# Fitting a nanobody to a PemK/MazF family toxin

This site posed a mixed chemical problem: exposed aromatic rings and prolines offered nonpolar surface, but among them lay charged side chains that needed water or a polar partner. The target was a PemK/MazF family toxin from a type II toxin-antitoxin system of Alphaproteobacteria.

Target sequence: MSGYVPDAGDIIWIDMSPQAGQETAFRHPAVVLTPSYYSVATGLALIVPMTTKAKGGSFEVPMRGEQRAKGVVLANELRTVDYAARNAEKFDRCPSDVLRTIRDIGEALVRGE

Starting nanobody: QVQLVESGGGMVQPGGSLRLSCAASGFTDPNEDMHWVRRAPGKGPEWVSTIMGSDIMINYADSVEGRFTISRDNAKNTLYLQMNSLKPEDTALYYCAKTDLEPGRILNVYWGQGTQVTVSS

Predicted starting complex, target first:
Amino acid sequence: MSGYVPDAGDIIWIDMSPQAGQETAFRHPAVVLTPSYYSVATGLALIVPMTTKAKGGSFEVPMRGEQRAKGVVLANELRTVDYAARNAEKFDRCPSDVLRTIRDIGEALVRGE
Amino acid sequence: QVQLVESGGGMVQPGGSLRLSCAASGFTDPNEDMHWVRRAPGKGPEWVSTIMGSDIMINYADSVEGRFTISRDNAKNTLYLQMNSLKPEDTALYYCAKTDLEPGRILNVYWGQGTQVTVSS
Repeated sequence: MSGYVPDAGDIIWIDMSPQAGQETAFRHPAVVLTPSYYSVATGLALIVPMTTKAKGGSFEVPMRGEQRAKGVVLANELRTVDYAARNAEKFDRCPSDVLRTIRDIGEALVRGE
Repeated sequence: QVQLVESGGGMVQPGGSLRLSCAASGFTDPNEDMHWVRRAPGKGPEWVSTIMGSDIMINYADSVEGRFTISRDNAKNTLYLQMNSLKPEDTALYYCAKTDLEPGRILNVYWGQGTQVTVSS
């Protein structure tokens, strides 16, 4: 566990606080988008969260396949996190086709397309 | 309205077992993200375990992994924590919690009142 460095395509548990100033963090799944060399250099990772409560939105990417992680990825909810401070822990890998779809959505949003 | 009521706490000797229950009401079926959190005397809250989705996404704190098992019975809207091989450091007030993740930003939390677990010889 200690010394984990996120790599693109990792599915992680990460600490999420319910509200600003709340004492308790809860574990929640997310997909890592940045490569490990970025994380080594910066102490940061770019992630998108997952949820089990799909609403059918156009930015939701279903997590398909045989892996343990289930639900949808909120591909428009990009965030940069201090992964060590948030106790990131890898538990699965994102299928390559799902990761490509997530990246395509993120790229389009960033480009304004 | 969401309501969570814990039960099953008590006093037990080291090495013993307890099963905590959390009766849930005020939400519909079964993909709710549920958690156990404990607060030991003089300490802040410590996350213990999470169960998400229909059956598979389960995570434990390192301090309890291998000894505690989270589960639920969706027909009864009841969350469980089976605690085996209990240690004095497991003494705490144990809460169940339900979280709702709003798209990307706010994690709403519903708490129970807690049930006391005391492990002492």

At the start, nanobody framework and loop residues surrounded the toxin's Phe26, CDR2 covered its Trp13, and acidic side chains paired with its Lys53. Below, edited residues belong to the nanobody and the residues they touch to the toxin, numbered sequentially along each chain. All structures and changes in binding were computed by a model, not measured.

## His35Leu, Gly53Leu and Thr99Trp

His35 and Thr99 lay against the toxin's Phe26, and Gly53 grazed its Thr52. With leucines at 35 and 53 and tryptophan at 99, the design was predicted to bind far worse. No reliable complex emerged. Tryptophan may have crowded Phe26, though any of the edits could have been responsible.

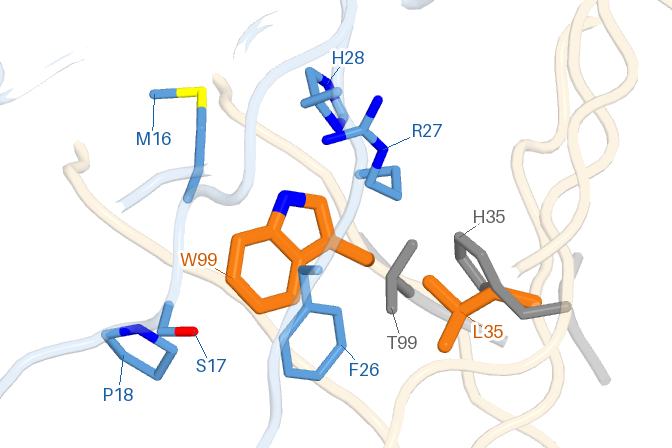
Thr99Trp and His35Leu, with old side chains gray and new ones orange, near the toxin's Phe26 and His28 in blue. The close-ups each come from a single predicted structure, whose polar contacts are dashed; the text goes by what most predictions agree on, which may be fewer bonds.

## Leu101Thr and Val109Phe

Threonine replaced Leu101, which touched the toxin's His28, and phenylalanine replaced Val109, which met its Pro18 and Phe26. The modelled interface deteriorated sharply. The nanobody's placement became uncertain, perhaps through lost packing at 101, excess bulk at 109, or both.

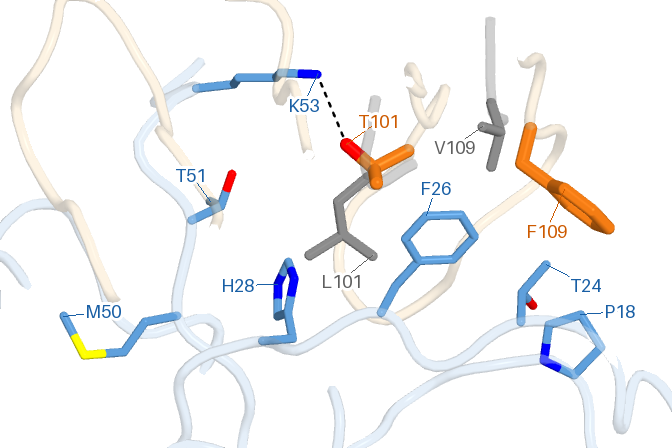
Leu101Thr and Val109Phe with the toxin's Pro18, Phe26 and His28.

## Val109Trp

Val109, against the toxin's Pro18 and Phe26, was changed alone to tryptophan. This design came out far behind in the prediction, without a dependable binding geometry. A space suited to valine probably could not hold a double ring.

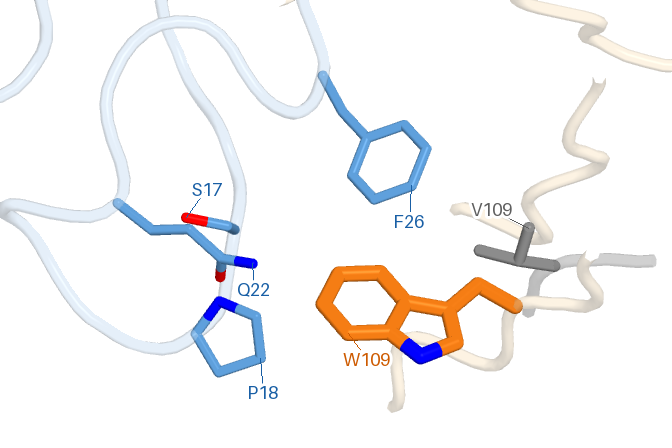
Val109Trp beside the toxin's Pro18 and Phe26.

## Asn59Ile

Isoleucine replaced Asn59, which rested on the toxin's Trp13 and hydrogen-bonded to its Arg27. Predicted binding was about unchanged, and the edit was not kept. Isoleucine retained the Trp13 contact, suggesting that the hydrogen bond was dispensable or that nonpolar packing offset its loss.

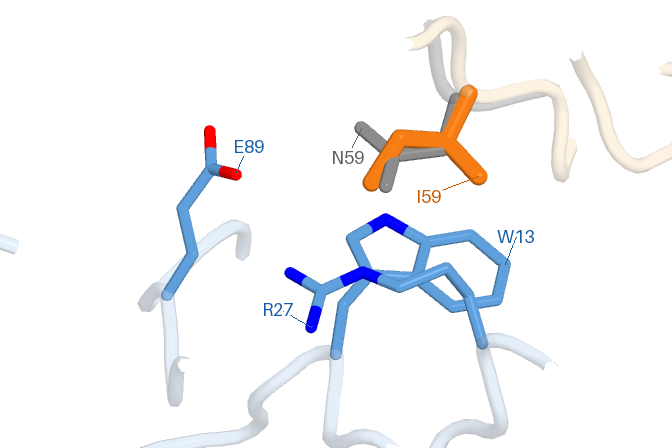
Asn59Ile with the toxin's Trp13, Arg27 and Glu89.

## Gly104Tyr and Val109Phe

Gly104, which skimmed the toxin's Glu77, became tyrosine, while Val109, on its Pro18 and Phe26, became phenylalanine. The result was a much poorer predicted binder with no settled placement. Every design with an aromatic residue at 109 had fared badly, so the tyrosine could not be judged separately.

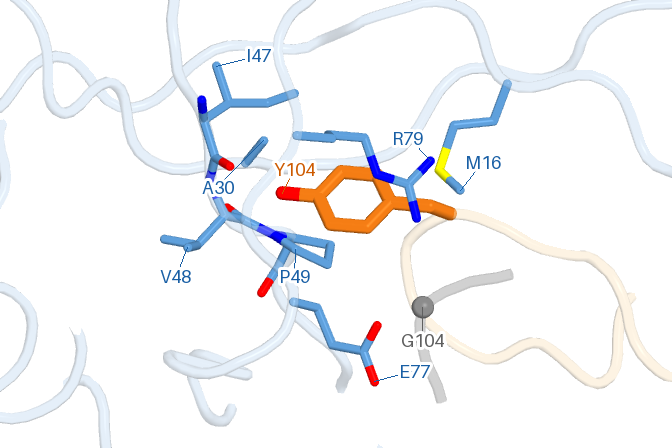
Gly104Tyr, laid onto the earlier design's pose, near the toxin's Pro49, Glu77 and Arg79.

## Ile56Thr

Ile56, only lightly touching the toxin's Arg68 and Lys70, became threonine. The modelled interface improved, making this the best design so far, and Ile56Thr was carried forward. Threonine touched the same residues just as lightly, so contacts did not explain the gain. A small polar group may have suited those charged neighbours better.

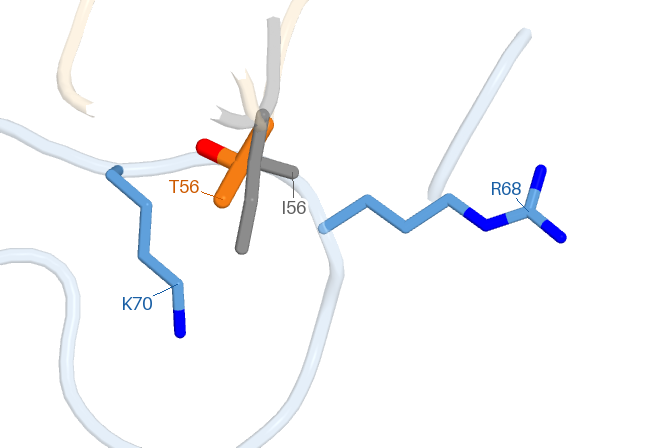
Ile56Thr beside the toxin's Arg68 and Lys70.

## Thr99Ile

Thr99, against the toxin's Phe26, became isoleucine. By the model, this design was much less likely to bind than the best so far, and its orientation was unresolved. Isoleucine preserved the branching but added bulk and removed the hydroxyl, suggesting a tight space or a need for polarity.

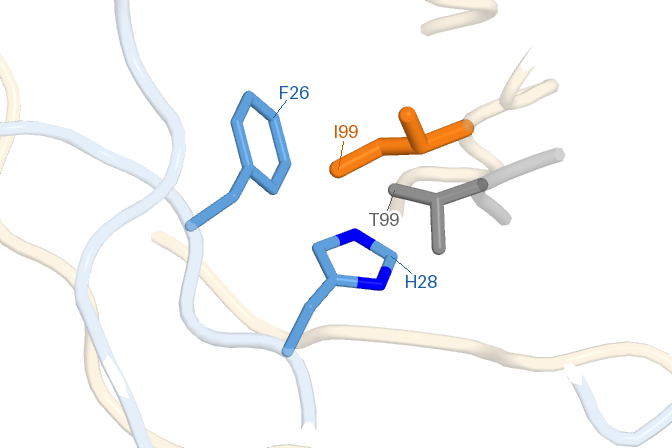
Thr99Ile with the toxin's Phe26 and His28.

## Met57Gln

Glutamine replaced Met57, which spanned the toxin's Trp13, Pro29, Ala69 and Lys70. The design was predicted to bind far worse and yielded no convincing complex. Glutamine offered similar reach, but its amide was probably costly to bury against this largely nonpolar patch.

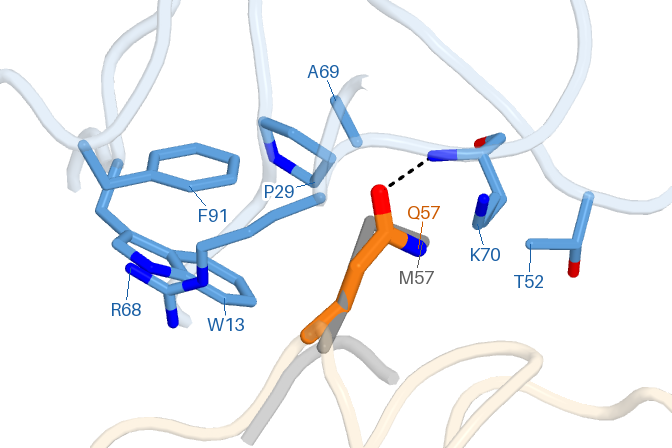
Met57Gln among the toxin's Trp13, Pro29, Ala69 and Lys70.

## Met57Glu and Asn59Lys

Met57, in that same patch, became glutamate, and Asn59, on the toxin's Trp13 and Arg27, became lysine. The pair fell far behind in the prediction, with no trustworthy arrangement of the chains. Burying a charge at 57 was a plausible cause, although the lysine may have contributed.

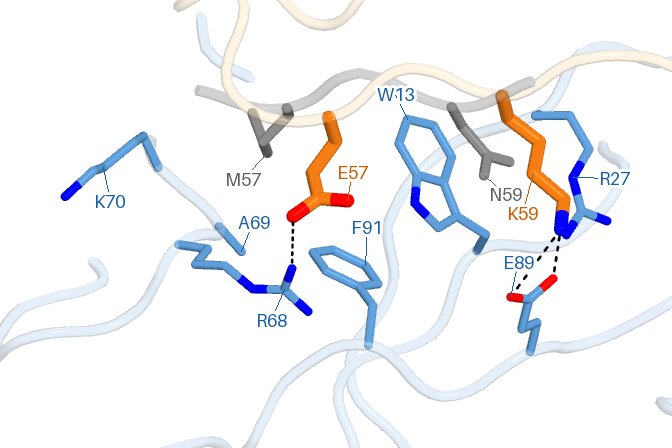
Met57Glu and Asn59Lys near the toxin's Trp13, Arg27 and Lys70.

## Met57Thr and Pro103Asn

Threonine replaced Met57 in the Trp13 patch of the toxin, and asparagine replaced Pro103, which brushed its Leu74 and Glu77. This made a poorer predicted binder.

Thr57 kept Trp13 and hydrogen-bonded to the toxin's backbone at Arg68 and Lys70, while the backbone of Asn103 bonded to Arg79. Elsewhere, the nanobody's Asp33 reached His28 and its Asn59 lost the Arg27 bond. The new polar contacts apparently did not repay the lost methionine packing, though removing proline may also have loosened CDR3.

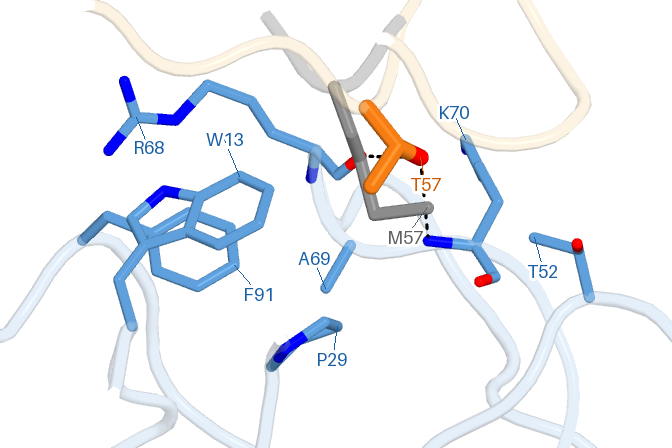
Met57Thr with the toxin's Trp13, Arg68 and Lys70.

## Asn59Arg and Thr99Val

Asn59, touching the toxin's Trp13 and Arg27, became arginine, and Thr99, on its Phe26, became valine. The modelled interface deteriorated. Yet Arg59 kept Trp13 and traded the Arg27 bond for a salt bridge with Glu89, Val99 still met Phe26, and the nanobody's Leu107 gained Met16, Ser17 and Pro18. These contacts left the decline unexplained, although the missing hydroxyl at 99 was one candidate.

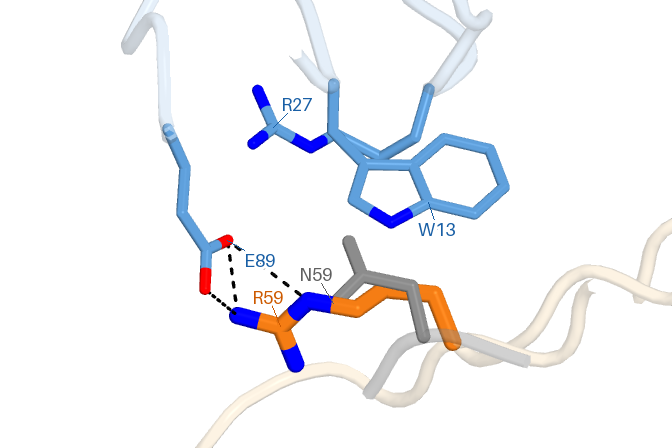
Asn59Arg with the toxin's Trp13, Arg27 and Glu89.

## Thr56Ser, Thr99Leu and Leu107Pro

Serine replaced Thr56, at the fringe of the toxin's Arg68 and Lys70, while leucine and proline replaced Thr99 and Leu107, both on its Phe26. Binding became far less likely, by the model, which could not place the nanobody reliably. Leucine may have crowded the ring, or proline distorted CDR3.

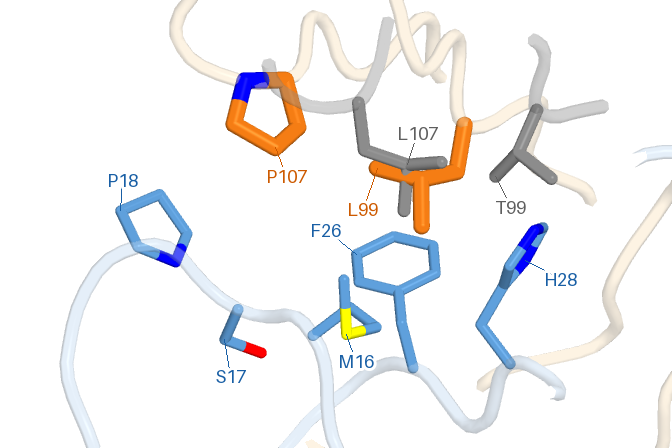
Leu107Pro and Thr99Leu near the toxin's Met16, Pro18 and Phe26.

## Met52Asp and Gly53Ala

Met52, covering the toxin's Trp13, His28 and Pro29, became aspartate, and Gly53, just reaching its Thr52, became alanine. The design was a much poorer predicted binder and lacked a clear docking position. A short, charged side chain probably suited those rings badly, but alanine could also have strained the loop.

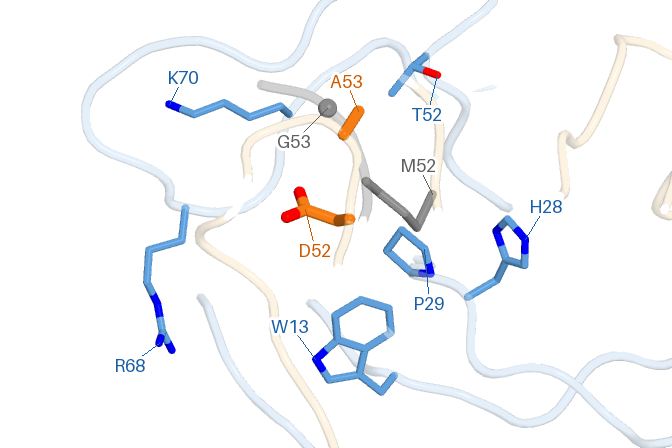
Met52Asp and Gly53Ala with the toxin's Trp13, Pro29 and Thr52.

## Asp100Ile

Isoleucine replaced Asp100, which formed a salt bridge with the toxin's Lys53. The design came out level in the prediction and was not kept. Ile100 found no lasting partner, while the nanobody's Glu32 gained a hydrogen bond to the backbone of Lys53. The bridge seemed either minor or readily compensated.

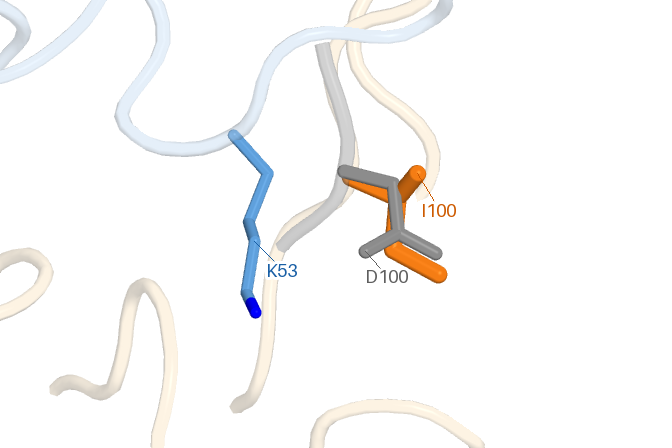
Asp100Ile beside the toxin's Lys53.

## Met57Ile

Met57, lying across the toxin's Trp13, Pro29, Ala69 and Lys70, became isoleucine. The modelled interface deteriorated severely, leaving no credible complex. Nonpolar character alone thus seemed insufficient, and the patch probably favored methionine's long, flexible, unbranched shape as well.

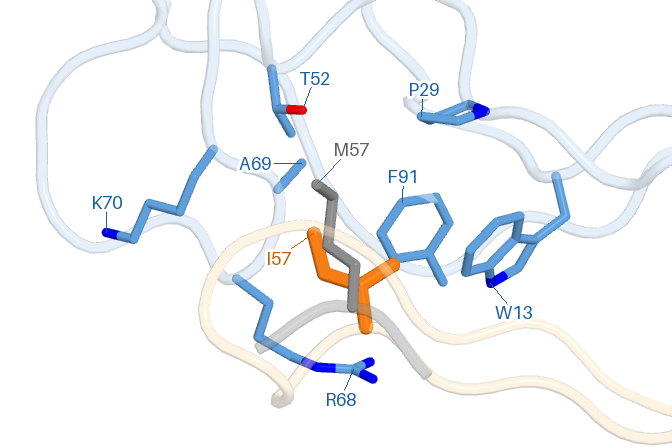
Met57Ile among the toxin's Trp13, Pro29, Ala69 and Lys70.

## Thr50Asp

Aspartate replaced Thr50, which made glancing contact with the toxin's Trp13 and Arg27. This design was predicted to bind far worse, and its geometry was uncertain. Despite the nearby arginine, a carboxylate may have lost too much water beside the tryptophan.

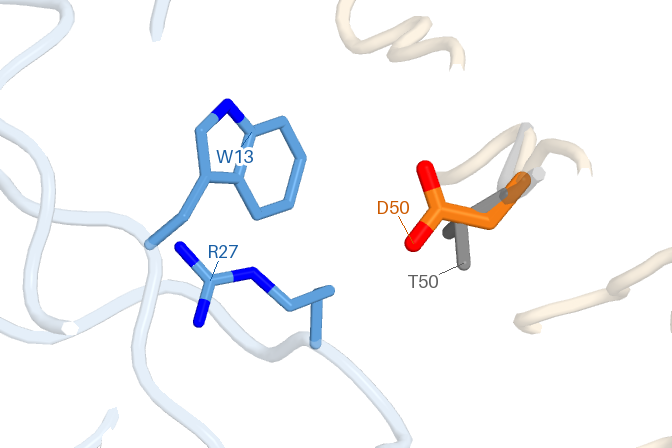
Thr50Asp near the toxin's Trp13 and Arg27.

## Asp100Gly

Asp100, paired with the toxin's Lys53, became glycine. The design came out behind in the prediction. Gly100 made no persistent contact, though the nanobody's Leu107 picked up Pro18. Since isoleucine had lost the same salt bridge without penalty, added loop flexibility was the likelier cause.

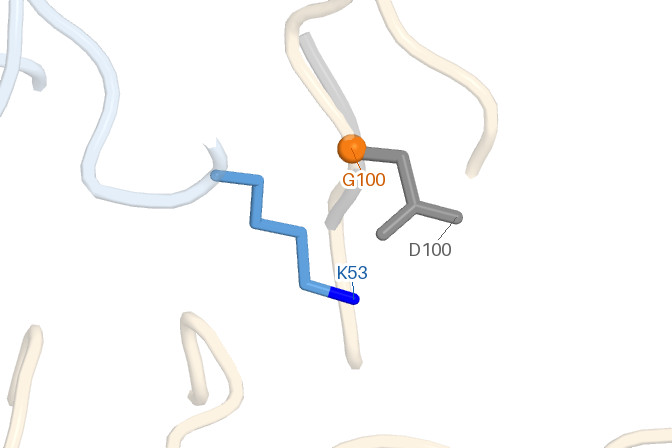
Asp100Gly beside the toxin's Lys53.

## Gly104Phe and Arg105Tyr

Phenylalanine replaced Gly104, whose backbone by then hydrogen-bonded to the toxin's Glu77, and tyrosine replaced Arg105, which scarcely reached its Glu77 and Arg79. The design was predicted to bind better than the best so far, and both edits were carried forward.

Phe104 kept the backbone bond. Tyr105 settled against the toxin's Met16, Pro49, Glu77 and Arg79 and hydrogen-bonded with Glu77. The nanobody's Asn31 also gained a backbone bond to Thr52, and its Leu107 gained contact with Met16. Tyrosine's broad packing plausibly helped, but neither edit was tested alone.

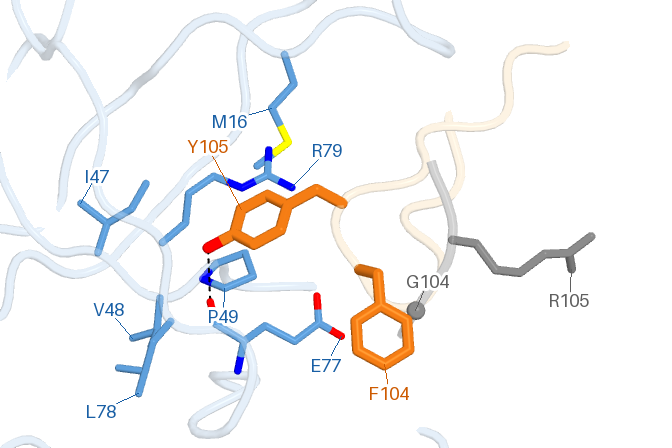
Arg105Tyr and Gly104Phe, with the old binder laid onto the new pose, near the toxin's Met16, Pro49, Glu77 and Arg79.

## Met52Ile, Leu101Phe and Leu107Met

Met52, then on the toxin's Trp13 and Pro29, became isoleucine. Leu101, on its His28 and Pro49, became phenylalanine, and Leu107, on its Met16, Ser17 and Phe26, became methionine. The combination came out ahead in the prediction, and all three edits were kept.

Ile52 held the same partners, while Phe101 added the toxin's Met16 and Leu74. Met107 lay against Met16, Phe26 and His28 and made a backbone-to-backbone hydrogen bond with Gln19. Fuller nonpolar packing probably outweighed the loss of a hydrogen bond from the nanobody's Asp33 to Thr52, though no single edit could be credited.

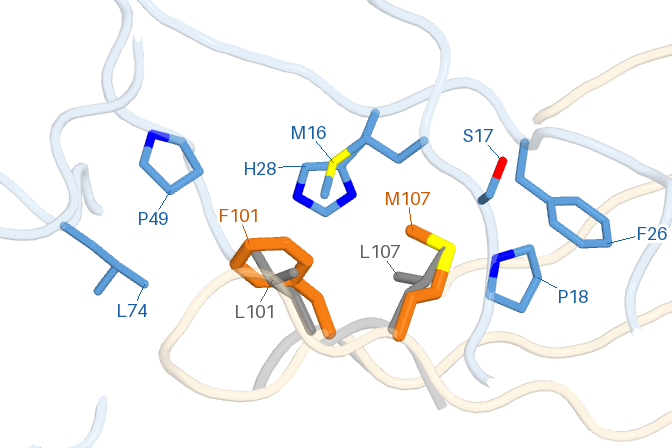
Leu107Met and Leu101Phe with the toxin's Met16, Phe26, His28, Pro49 and Leu74.

## The edits together

The best design overall combined Met52Ile, Ile56Thr, Leu101Phe, Gly104Phe, Arg105Tyr and Leu107Met. It was predicted to bind far better than the start, with a confidently modelled interface.

Its sequence: QVQLVESGGGMVQPGGSLRLSCAASGFTDPNEDMHWVRRAPGKGPEWVSTIIGSDTMINYADSVEGRFTISRDNAKNTLYLQMNSLKPEDTALYYCAKTDFEPFYIMNVYWGQGTQVTVSS

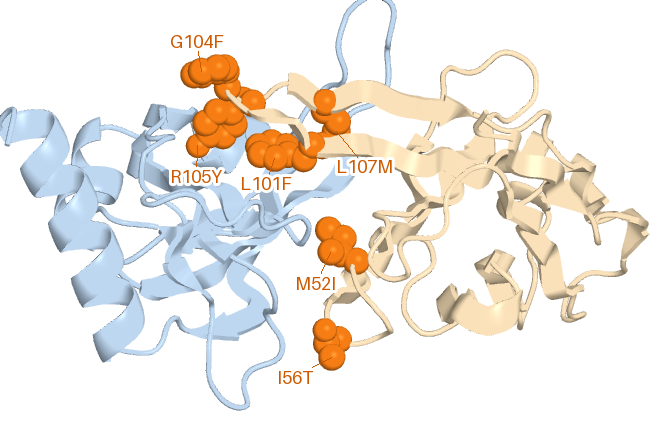
The whole complex, with the toxin pale blue, the nanobody pale orange and side chains that differ from the start as orange spheres.

The predictions favored a snug enclosure of the toxin's Phe26, including the nanobody's His35, Val37 and Trp111, with compact threonine at 99 and valine at 109. Over the toxin's Trp13 and Pro29, they favored methionine at 57 and a nonpolar residue at 52, with polar threonine at the neighbouring 56. Around its Met16 and Pro49, they favored a CDR3 combining aromatic residues at 101, 104 and 105 with methionine at 107.

Individual polar contacts at nanobody positions 59 and 100 appeared replaceable. What the predictions argued against was extra bulk at 99 or 109, polar or branched replacements at 57, aspartate at 50 and probably 52, and glycine at 100.